The target is a PqqD family protein from Desulfosarcina ovata.

Target sequence: MSNMAAMRKPSSNQLTRTAALDCVPVKNSRVITRRMENGLVRITYPATQNTWFAKLANVFARKAPDRVFVRKLELDHLGTSVWHMIDARQSVQTIIRHFAAAQQLSSREAEVSVTQFLRELGRRGIIGMRQAP

Starting nanobody, numbered sequentially rather than by an antibody scheme: QVQLVESGGALVQPGGSLRLSCAASGFTFILSEVRWYRQAPGKEREWVAGMSSNGRRTSYEDSVKGRFTISRDDARNTVYLQMNSLKPEDTAVYYCNVRRFMSYWGQGTQVTVSS

Predicted starting complex, target first:
């Protein structure tokens, strides 16, 4: 009784903003990164086609292939900087703090900018999030 | 989700003017470097104009200096390219490029300068 209920799960309708900032971003091992001659990072990653095409194929044949395309994403100097901070150890909050200091931004603006960037990477499957214990 | 939509491309006579717009959604322009590119048929995409993230520096390709002006309206989250004294060699698809951590491109808008 004692520790199982208290330790297993915080009450949550979903991650609070603070809980989301405690997550640790992790790079997907299947993406390929390349440092370009200008020092910026290019990420090559797999992507799938839009689901409405898949729905049409399922109606006709059910065997429509999941088309996996290789896509490239070029980062600028800000994106490259944050990318190098993604080390499977630092939390989102820590990355935000380092980014804010490096760019001389307020905490609020750095949070908005970094979290949006990380969300864009997550949507593409380039990173995932590990919850803090 | 970040989206860029260009508009304002048209058919215009030599010497005419056009204003292109690039509306951004899904983010603010804070930290955004903005650029315009163009691509004429059979040629590689080329840079036309740029504006630094703080808006203080603008730069232009030599052939458009004095004729084209890049600007932005942060309240409307929109970037503009004012094109004056248009010439047939300005005919191209014009692309908006926004760099904010990663590079975003619009779909392009066609400008045709012909009599």
């Amino acid at each position: 009784m004692s520790n199982m209920a208290a330790m297993r799960k915080p009450s949550s309708n979903q991650l609070t903003r603070t809980a989301a900032l405690d997550c640790v971003p992790v790079k997907n091992s299947r993406v390929i990164t390349r440092r370009m001659e200008n020092g910026l990072v290019r990420i090559t990653y797999p992507a799938t086609q839009n689901t409405w095409f898949a729905k049409l194929a399922n109606v006709f044949a059910r065997k429509a292939p999941d088309r996996v395309f290789v896509r490239k994403l070029e980062l600028d100097h800000l994106g490259t900087s944050v990318w190098h901070m993604i080390d499977a150890r630092q939390s989102v909050q820590t990355i935000i703090r380092h980014f804010a200091a490096a760019q001389q931004l307020s905490s609020r603006e750095a949070e908005v900018s970094v979290t949006q960037f990380l969300r864009e990477l997550g949507r593409r499957g380039i990173i995932g999030m590990r919850q803090a214990p | 989700q970040v989206q860029l939509v260009e508009s304002g491309g048209a058919l215009v006579q030599p010497g005419g003017s056009l204003r292109l717009s690039c509306a951004a959604s899904g983010f603010t322009f804070i930290l955004s470097e903005v650029r315009w590119y163009r691509q004429a048929p059979g040629k590689e995409r080329e840079w036309v104009a740029g504006m630094s993230s703080n808006g203080r520096r603008t730069s232009y390709e030599d052939s458009v200096k004095g004729r084209f002006t890049i600007s932005r309206d942060d309240a409307r989250n929109t970037v503009y390219l004012q094109m004056n004294s248009l010439k047939p060699e300005d005919t191209a698809v014009y692309y908006c490029n926004v760099r904010r951590f990663m590079s975003y491109w619009g779909q392009g808008t066609q400008v045709t300068v012909s009599s």

Every structure and every effect on binding described here is predicted by computation, not measured.

The first variant carries V34->E in the binder's CDR1 and is predicted to strengthen binding. Neither the valine nor the glutamate makes steady contact with the target, so the contacts do not explain the gain. The effect may be indirect, perhaps through the way the binder supports its own loops. This variant becomes the reference, the best design so far, on which further mutations are made and against which they are judged.

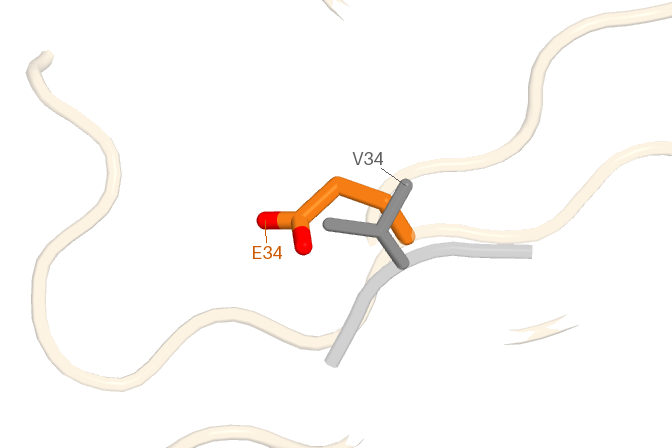
Close-up of V34->E, with the old side chain in gray and the new one in orange; target residues, blue in these views, are too distant to appear here. Only one of the repeated predictions is pictured each time, with dashes for its possible hydrogen bonds; some don't hold up in repeat predictions, and the text doesn't count them.

The mutation F27->L, also in CDR1, leaves predicted binding about the same. Phenylalanine only grazes target Q116, and leucine does likewise. With so little contact, the choice between an aromatic ring and a smaller aliphatic side chain appears to matter little. The reference keeps F27.

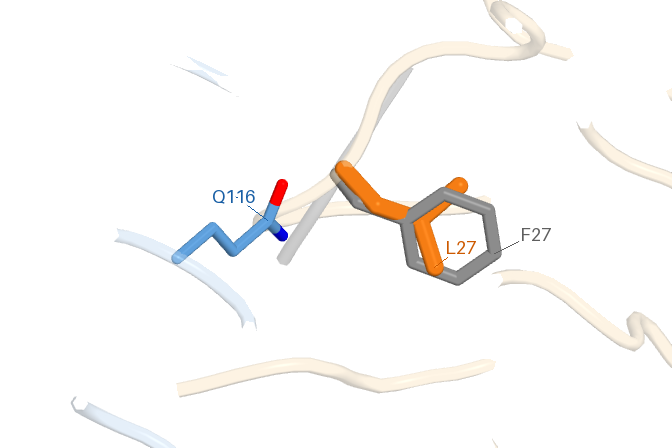
Close-up of F27->L beside target Q116.

In CDR3, F101->S is predicted to weaken binding greatly. In the reference, the backbone of F101 hydrogen-bonds to the target loop residue D76, while its ring lies among target L78, G79, V82, F99, S113 and F117, a largely hydrophobic pocket formed by helices. The serine variant cannot be placed on the target with confidence. Serine could offer the same backbone groups, but its small, polar side chain would leave the pocket mostly empty, which suggests that the ring anchors the complex. The mutation is not kept.

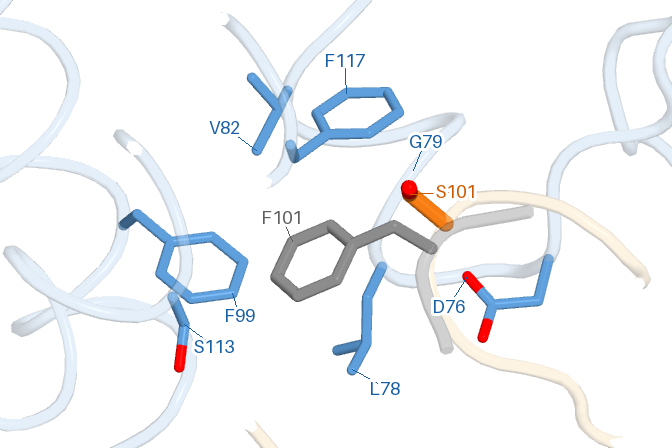
Close-up of F101->S, overlaid on the reference pose, with target D76, L78, G79, V82, F99, S113 and F117.

A variant combining F101->N and M102->F in CDR3 comes out far behind in the prediction. No reliable binding arrangement emerges, so the new contacts are unknown. Asparagine would bring a polar amide to the pocket that held F101, and phenylalanine would replace a flexible methionine that rests against target L73 and F117. Either change could contribute, and both are discarded.

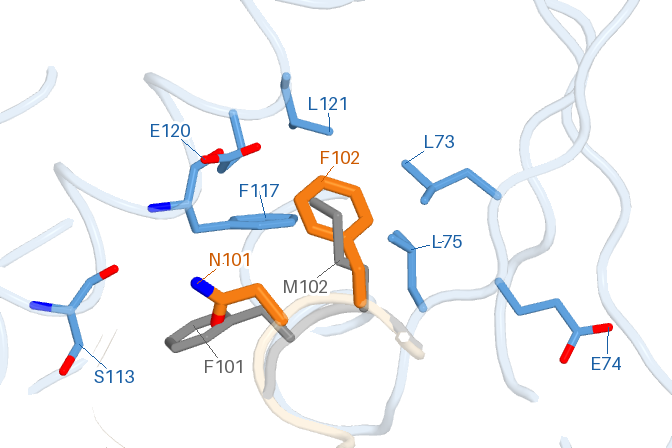
Close-up of F101->N and M102->F, overlaid on the reference pose, with target L73, E74, L75, S113, F117, E120 and L121.

For F101->I together with Y104->F, the predicted effect is strongly negative, and the binder's placement is again uncertain. Y104, in CDR3, only brushes target E120 and R124 in the reference, and the mutation removes just its hydroxyl. The larger change is at 101, where isoleucine is hydrophobic but shorter than phenylalanine and branched close to the backbone. A poor fit to the pocket is the likelier cause, although the pair does not prove it. The reference stands.

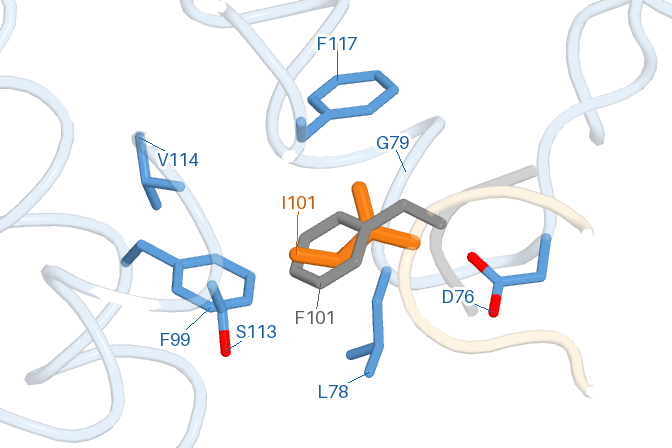
Close-up of F101->I with target D76, L78, G79, F99, S113, V114 and F117.

The CDR3 mutations R99->Y and Y104->H are together predicted to weaken binding. The binder's R99 makes only glancing contact with target L40, E74, L75 and D76, whereas tyrosine hydrogen-bonds to E74 and lies against E74 and D76. Histidine at 104 has no steady partner, giving up the light contact with target E120 and R124. The new hydrogen bond may not repay the loss of a positive charge beside acidic residues, or the cost may lie at 104. Neither mutation is carried forward.

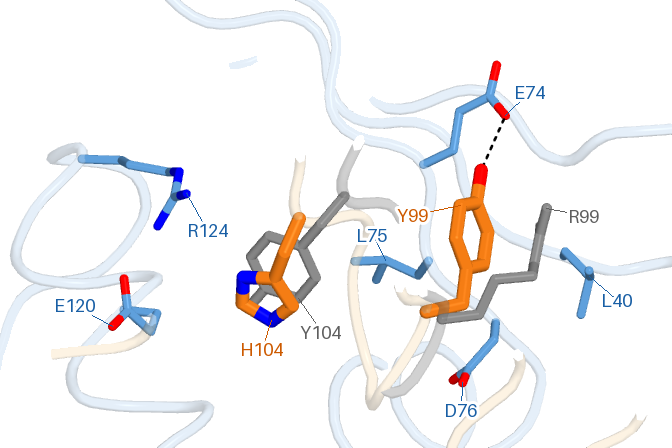
Close-up of R99->Y and Y104->H with target L40, E74, L75, D76, E120 and R124.

On its own, M102->F falls far behind the reference in the prediction. The ring keeps methionine's contacts with target L73 and F117 and also reaches L75, E120 and L121. Elsewhere, however, binder G26 and R100 lose their hydrogen bonds to target Q116, and F101 loses contact with target V82. The rigid ring seems to make room for itself by shifting its neighbor in the pocket. A residue can thus gain contacts while the interface as a whole suffers, and M102 is retained.

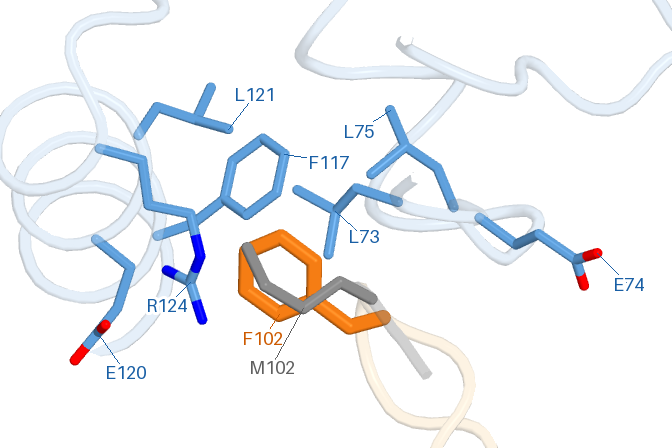
Close-up of M102->F with target L73, E74, L75, F117, E120, L121 and R124.

The CDR3 mutation R100->Q is predicted to strengthen binding greatly. Arginine hydrogen-bonds to S113 and Q116 on a target helix, and glutamine keeps only the link to Q116. Other contacts rearrange. The binder's framework residue V2 now rests against target E120 and forms a backbone hydrogen bond with it, and F27 settles against target Q116. Meanwhile, the backbone bonds from binder G26 to target Q116 and from binder S103 to target E74 disappear. A plausible reading is that the shorter, neutral side chain lets the binder sit more snugly along this helix. This variant becomes the reference.

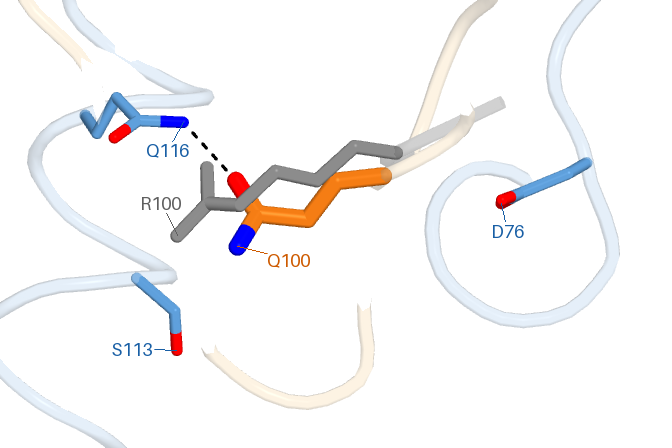
Close-up of R100->Q with target D76, S113 and Q116.

Pairing S52->N in CDR2 with M102->F has a large negative effect on predicted binding. Position 52 has no lasting contact with the target as either residue. Phenylalanine at 102 again extends beyond target L73 and F117 to L75, E120 and L121, and F101 again loses target V82. Binder I30 also parts from target S113. Since M102->F alone caused a similar setback, it is the probable cause here. Both mutations are dropped.

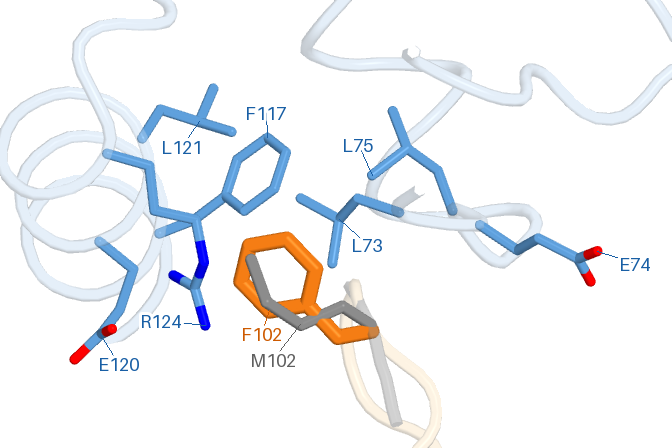
Close-up of M102->F with target L73, E74, L75, F117, E120, L121 and R124.

With F27->L in CDR1 and R57->K in CDR2, the next variant comes out ahead in the prediction. Leucine lies against target Q116, as phenylalanine does in the reference, and position 57 stays positively charged and without steady target contact. The contacts offer no clear explanation. F27->L was neutral earlier, but that was before R100->Q brought this position against Q116, so neither mutation can be credited alone. Both enter the new reference.

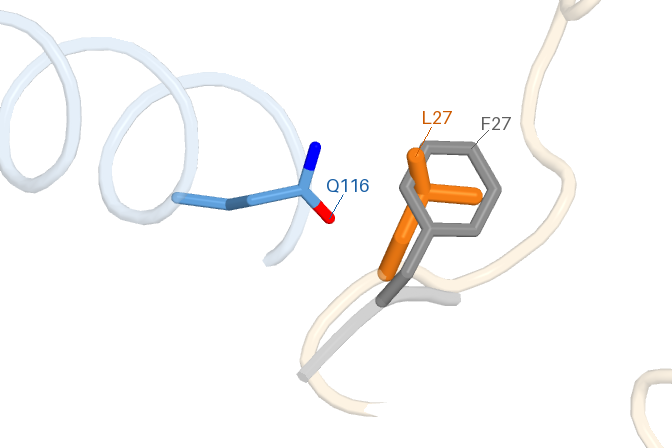
Close-up of F27->L against target Q116.

The CDR1 pair I30->L and L31->D is predicted to weaken binding. In the reference, I30 sits against target L105, E109, V112 and S113, and L31 against target L78, Q103 and L105, so together they cover a partly hydrophobic patch around L105. Leucine at 30 only skims L78, L105 and S113, while aspartate at 31 leaves the patch to contact and hydrogen-bond with target H77.

The change spreads along the interface. Binder L27 loses its contact with target Q116, and T28 loses its backbone hydrogen bond to that residue. Binder V2 shifts its packing from target E120 to Q116, and R99 gains a hydrogen bond to the backbone of target L75. The new polar contacts apparently fail to make up for the lost nonpolar ones, though the two mutations cannot be separated. The reference is unchanged.

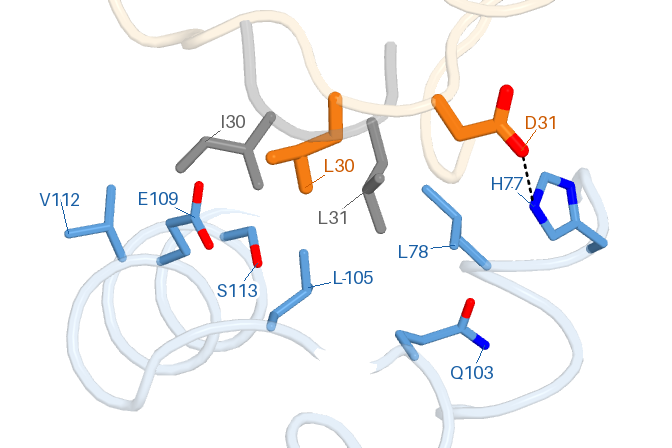
Close-up of I30->L and L31->D with target H77, L78, Q103, L105, E109, V112 and S113.

Combining R99->N with F101->W puts the design far behind in the prediction, and the model gives no dependable complex. Asparagine removes the long, positive side chain that lies against target D76. Tryptophan preserves aromatic character at 101, but its double ring may be too large for the pocket. Either could be responsible, and the variant is set aside.

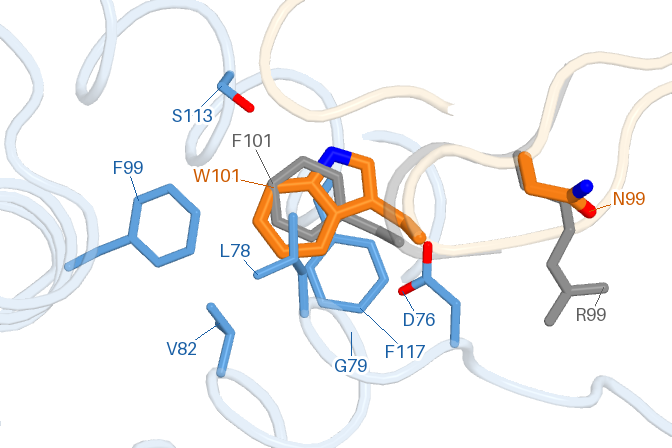
Close-up of R99->N and F101->W with target D76, L78, G79, V82, F99, S113 and F117.

For F101->L alone, the predicted effect is negative, though milder than that of serine. Leucine preserves the backbone hydrogen bonding to target D76 and the contacts with L78, G79, S113 and F117, but it does not reach target V82 or F99. Binder M102 gains contact with target L121, and S103 regains its backbone bond to target E74. In CDR1, however, T28 loses its bond to target Q116, and I30 lets go of target L105 and S113. Leucine seems able to hold the site without filling it as the longer, flat ring does. F101 stays.

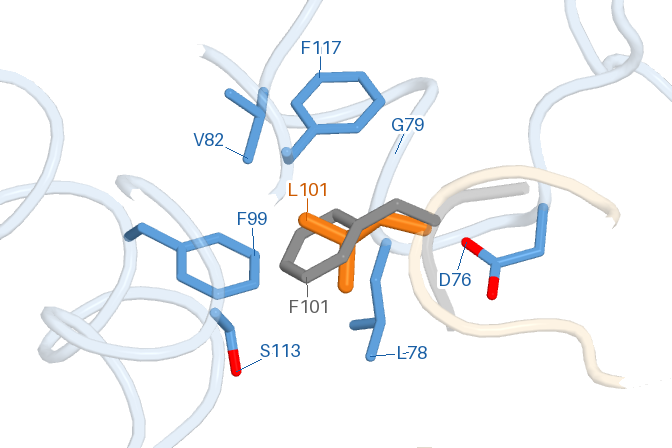
Close-up of F101->L with target D76, L78, G79, V82, F99, S113 and F117.

The single mutation I30->R is predicted to weaken binding sharply. Isoleucine fits against target L105, E109, V112 and S113, whereas arginine makes only marginal contact with E109, despite their opposite charges. Binder V2 loses its hold on target E120, and L27 separates from target Q116. New contacts of binder M102 with target L121, and of S103 with target E74, including a backbone hydrogen bond, do not compensate. The long, charged side chain probably cannot nestle against the nonpolar L105 and V112, loosening the CDR1 side of the interface. The reference keeps I30.

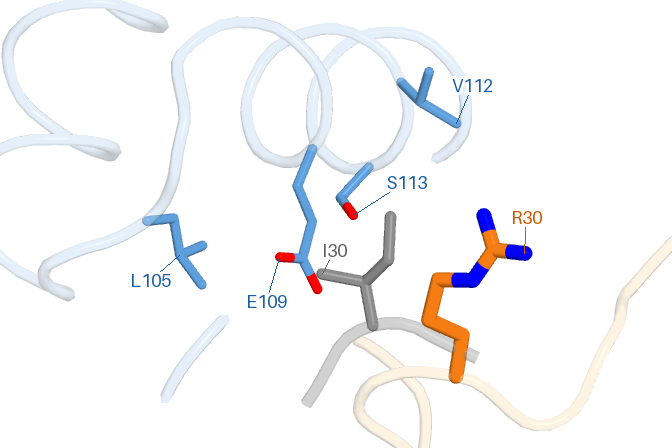
Close-up of I30->R with target L105, E109, V112 and S113.

Nearby in CDR1, T28->M makes no appreciable difference to predicted binding. The backbone hydrogen bond to target Q116 survives, as it can with different side chains, and methionine adds contact with target V112. That contact may be too peripheral to pay for restraining a flexible side chain. The mutation is not adopted.

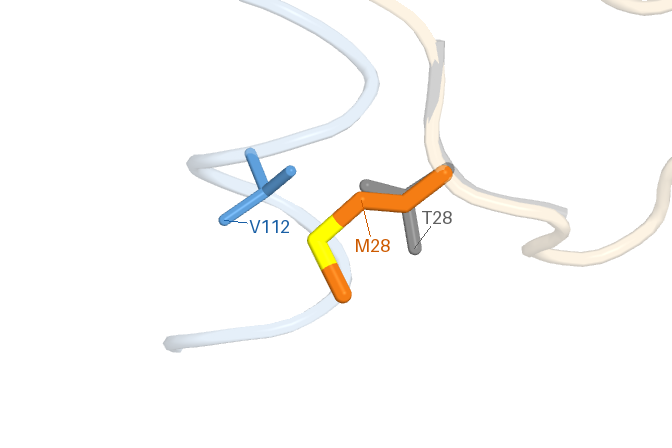
Close-up of T28->M beside target V112.

A variant with Q100->R and F101->K comes out far behind in the prediction and has no trustworthy placement on the target. The first mutation undoes the favorable change at 100, where glutamine hydrogen-bonds to target Q116. The second would put a charge into the hydrophobic pocket, where burying it is costly. Earlier designs with R100 did form a defined complex, so lysine is the likelier reason this one does not. Neither is kept.

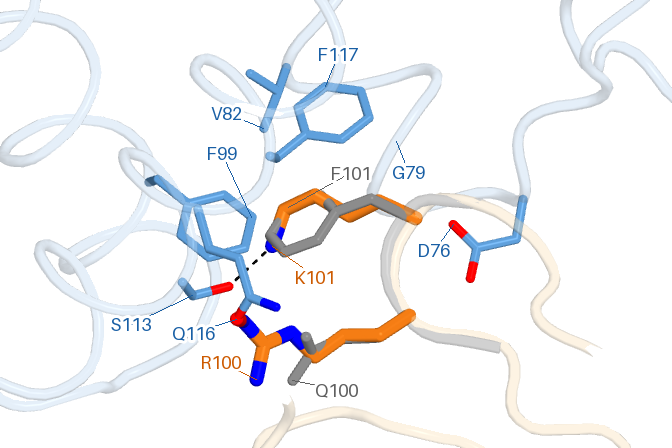
Close-up of Q100->R and F101->K with target D76, G79, V82, F99, S113, Q116 and F117.

The best design overall carries F27->L, V34->E, R57->K and R100->Q. It comes out far ahead of the starting nanobody in the prediction, and its interface is modelled with confidence.

Final sequence: QVQLVESGGALVQPGGSLRLSCAASGLTFILSEERWYRQAPGKEREWVAGMSSNGRKTSYEDSVKGRFTISRDDARNTVYLQMNSLKPEDTAVYYCNVRQFMSYWGQGTQVTVSS

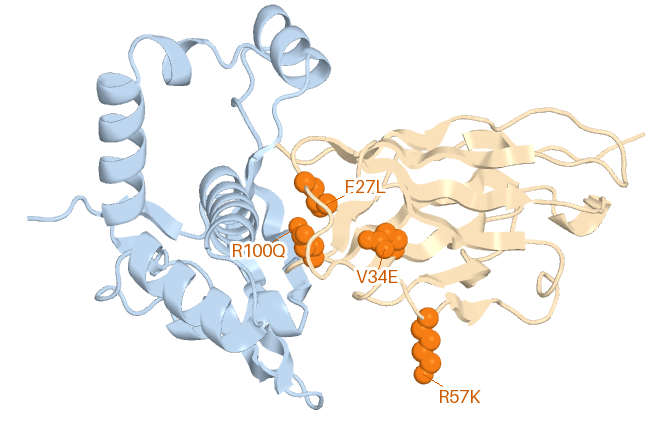
The whole final complex, with the target in pale blue, the binder in pale orange and the side chains that differ from the start as orange spheres.

Above all, the predictions favor phenylalanine at binder position 101, its ring filling the pocket of target L78, G79, V82, F99, S113 and F117 and its backbone bonded to D76. Every variant that replaces it does worse, with leucine the least damaging. Beside it, they favor flexible methionine over phenylalanine at 102, against target L73, F117 and E120, and neutral glutamine over arginine at 100, hydrogen-bonded to target Q116. Binder R99 and Y104, against target D76 and E120 respectively, are best retained, though neither is tested alone.

In CDR1, the predictions favor aliphatic side chains at 30 and 31 to cover the patch around target L105. Binder V2, L27 and the backbone of T28 extend the interface along the target helix bearing Q116 and E120, with some freedom of side chain at 27 and 28. Binder E34 is favored without any steady target contact, and K57 only as part of a pair with L27. The changes to avoid are small or polar residues at 101, charge at the nonpolar CDR1 patch, and bulk that wins local contacts at the expense of the seating of F101.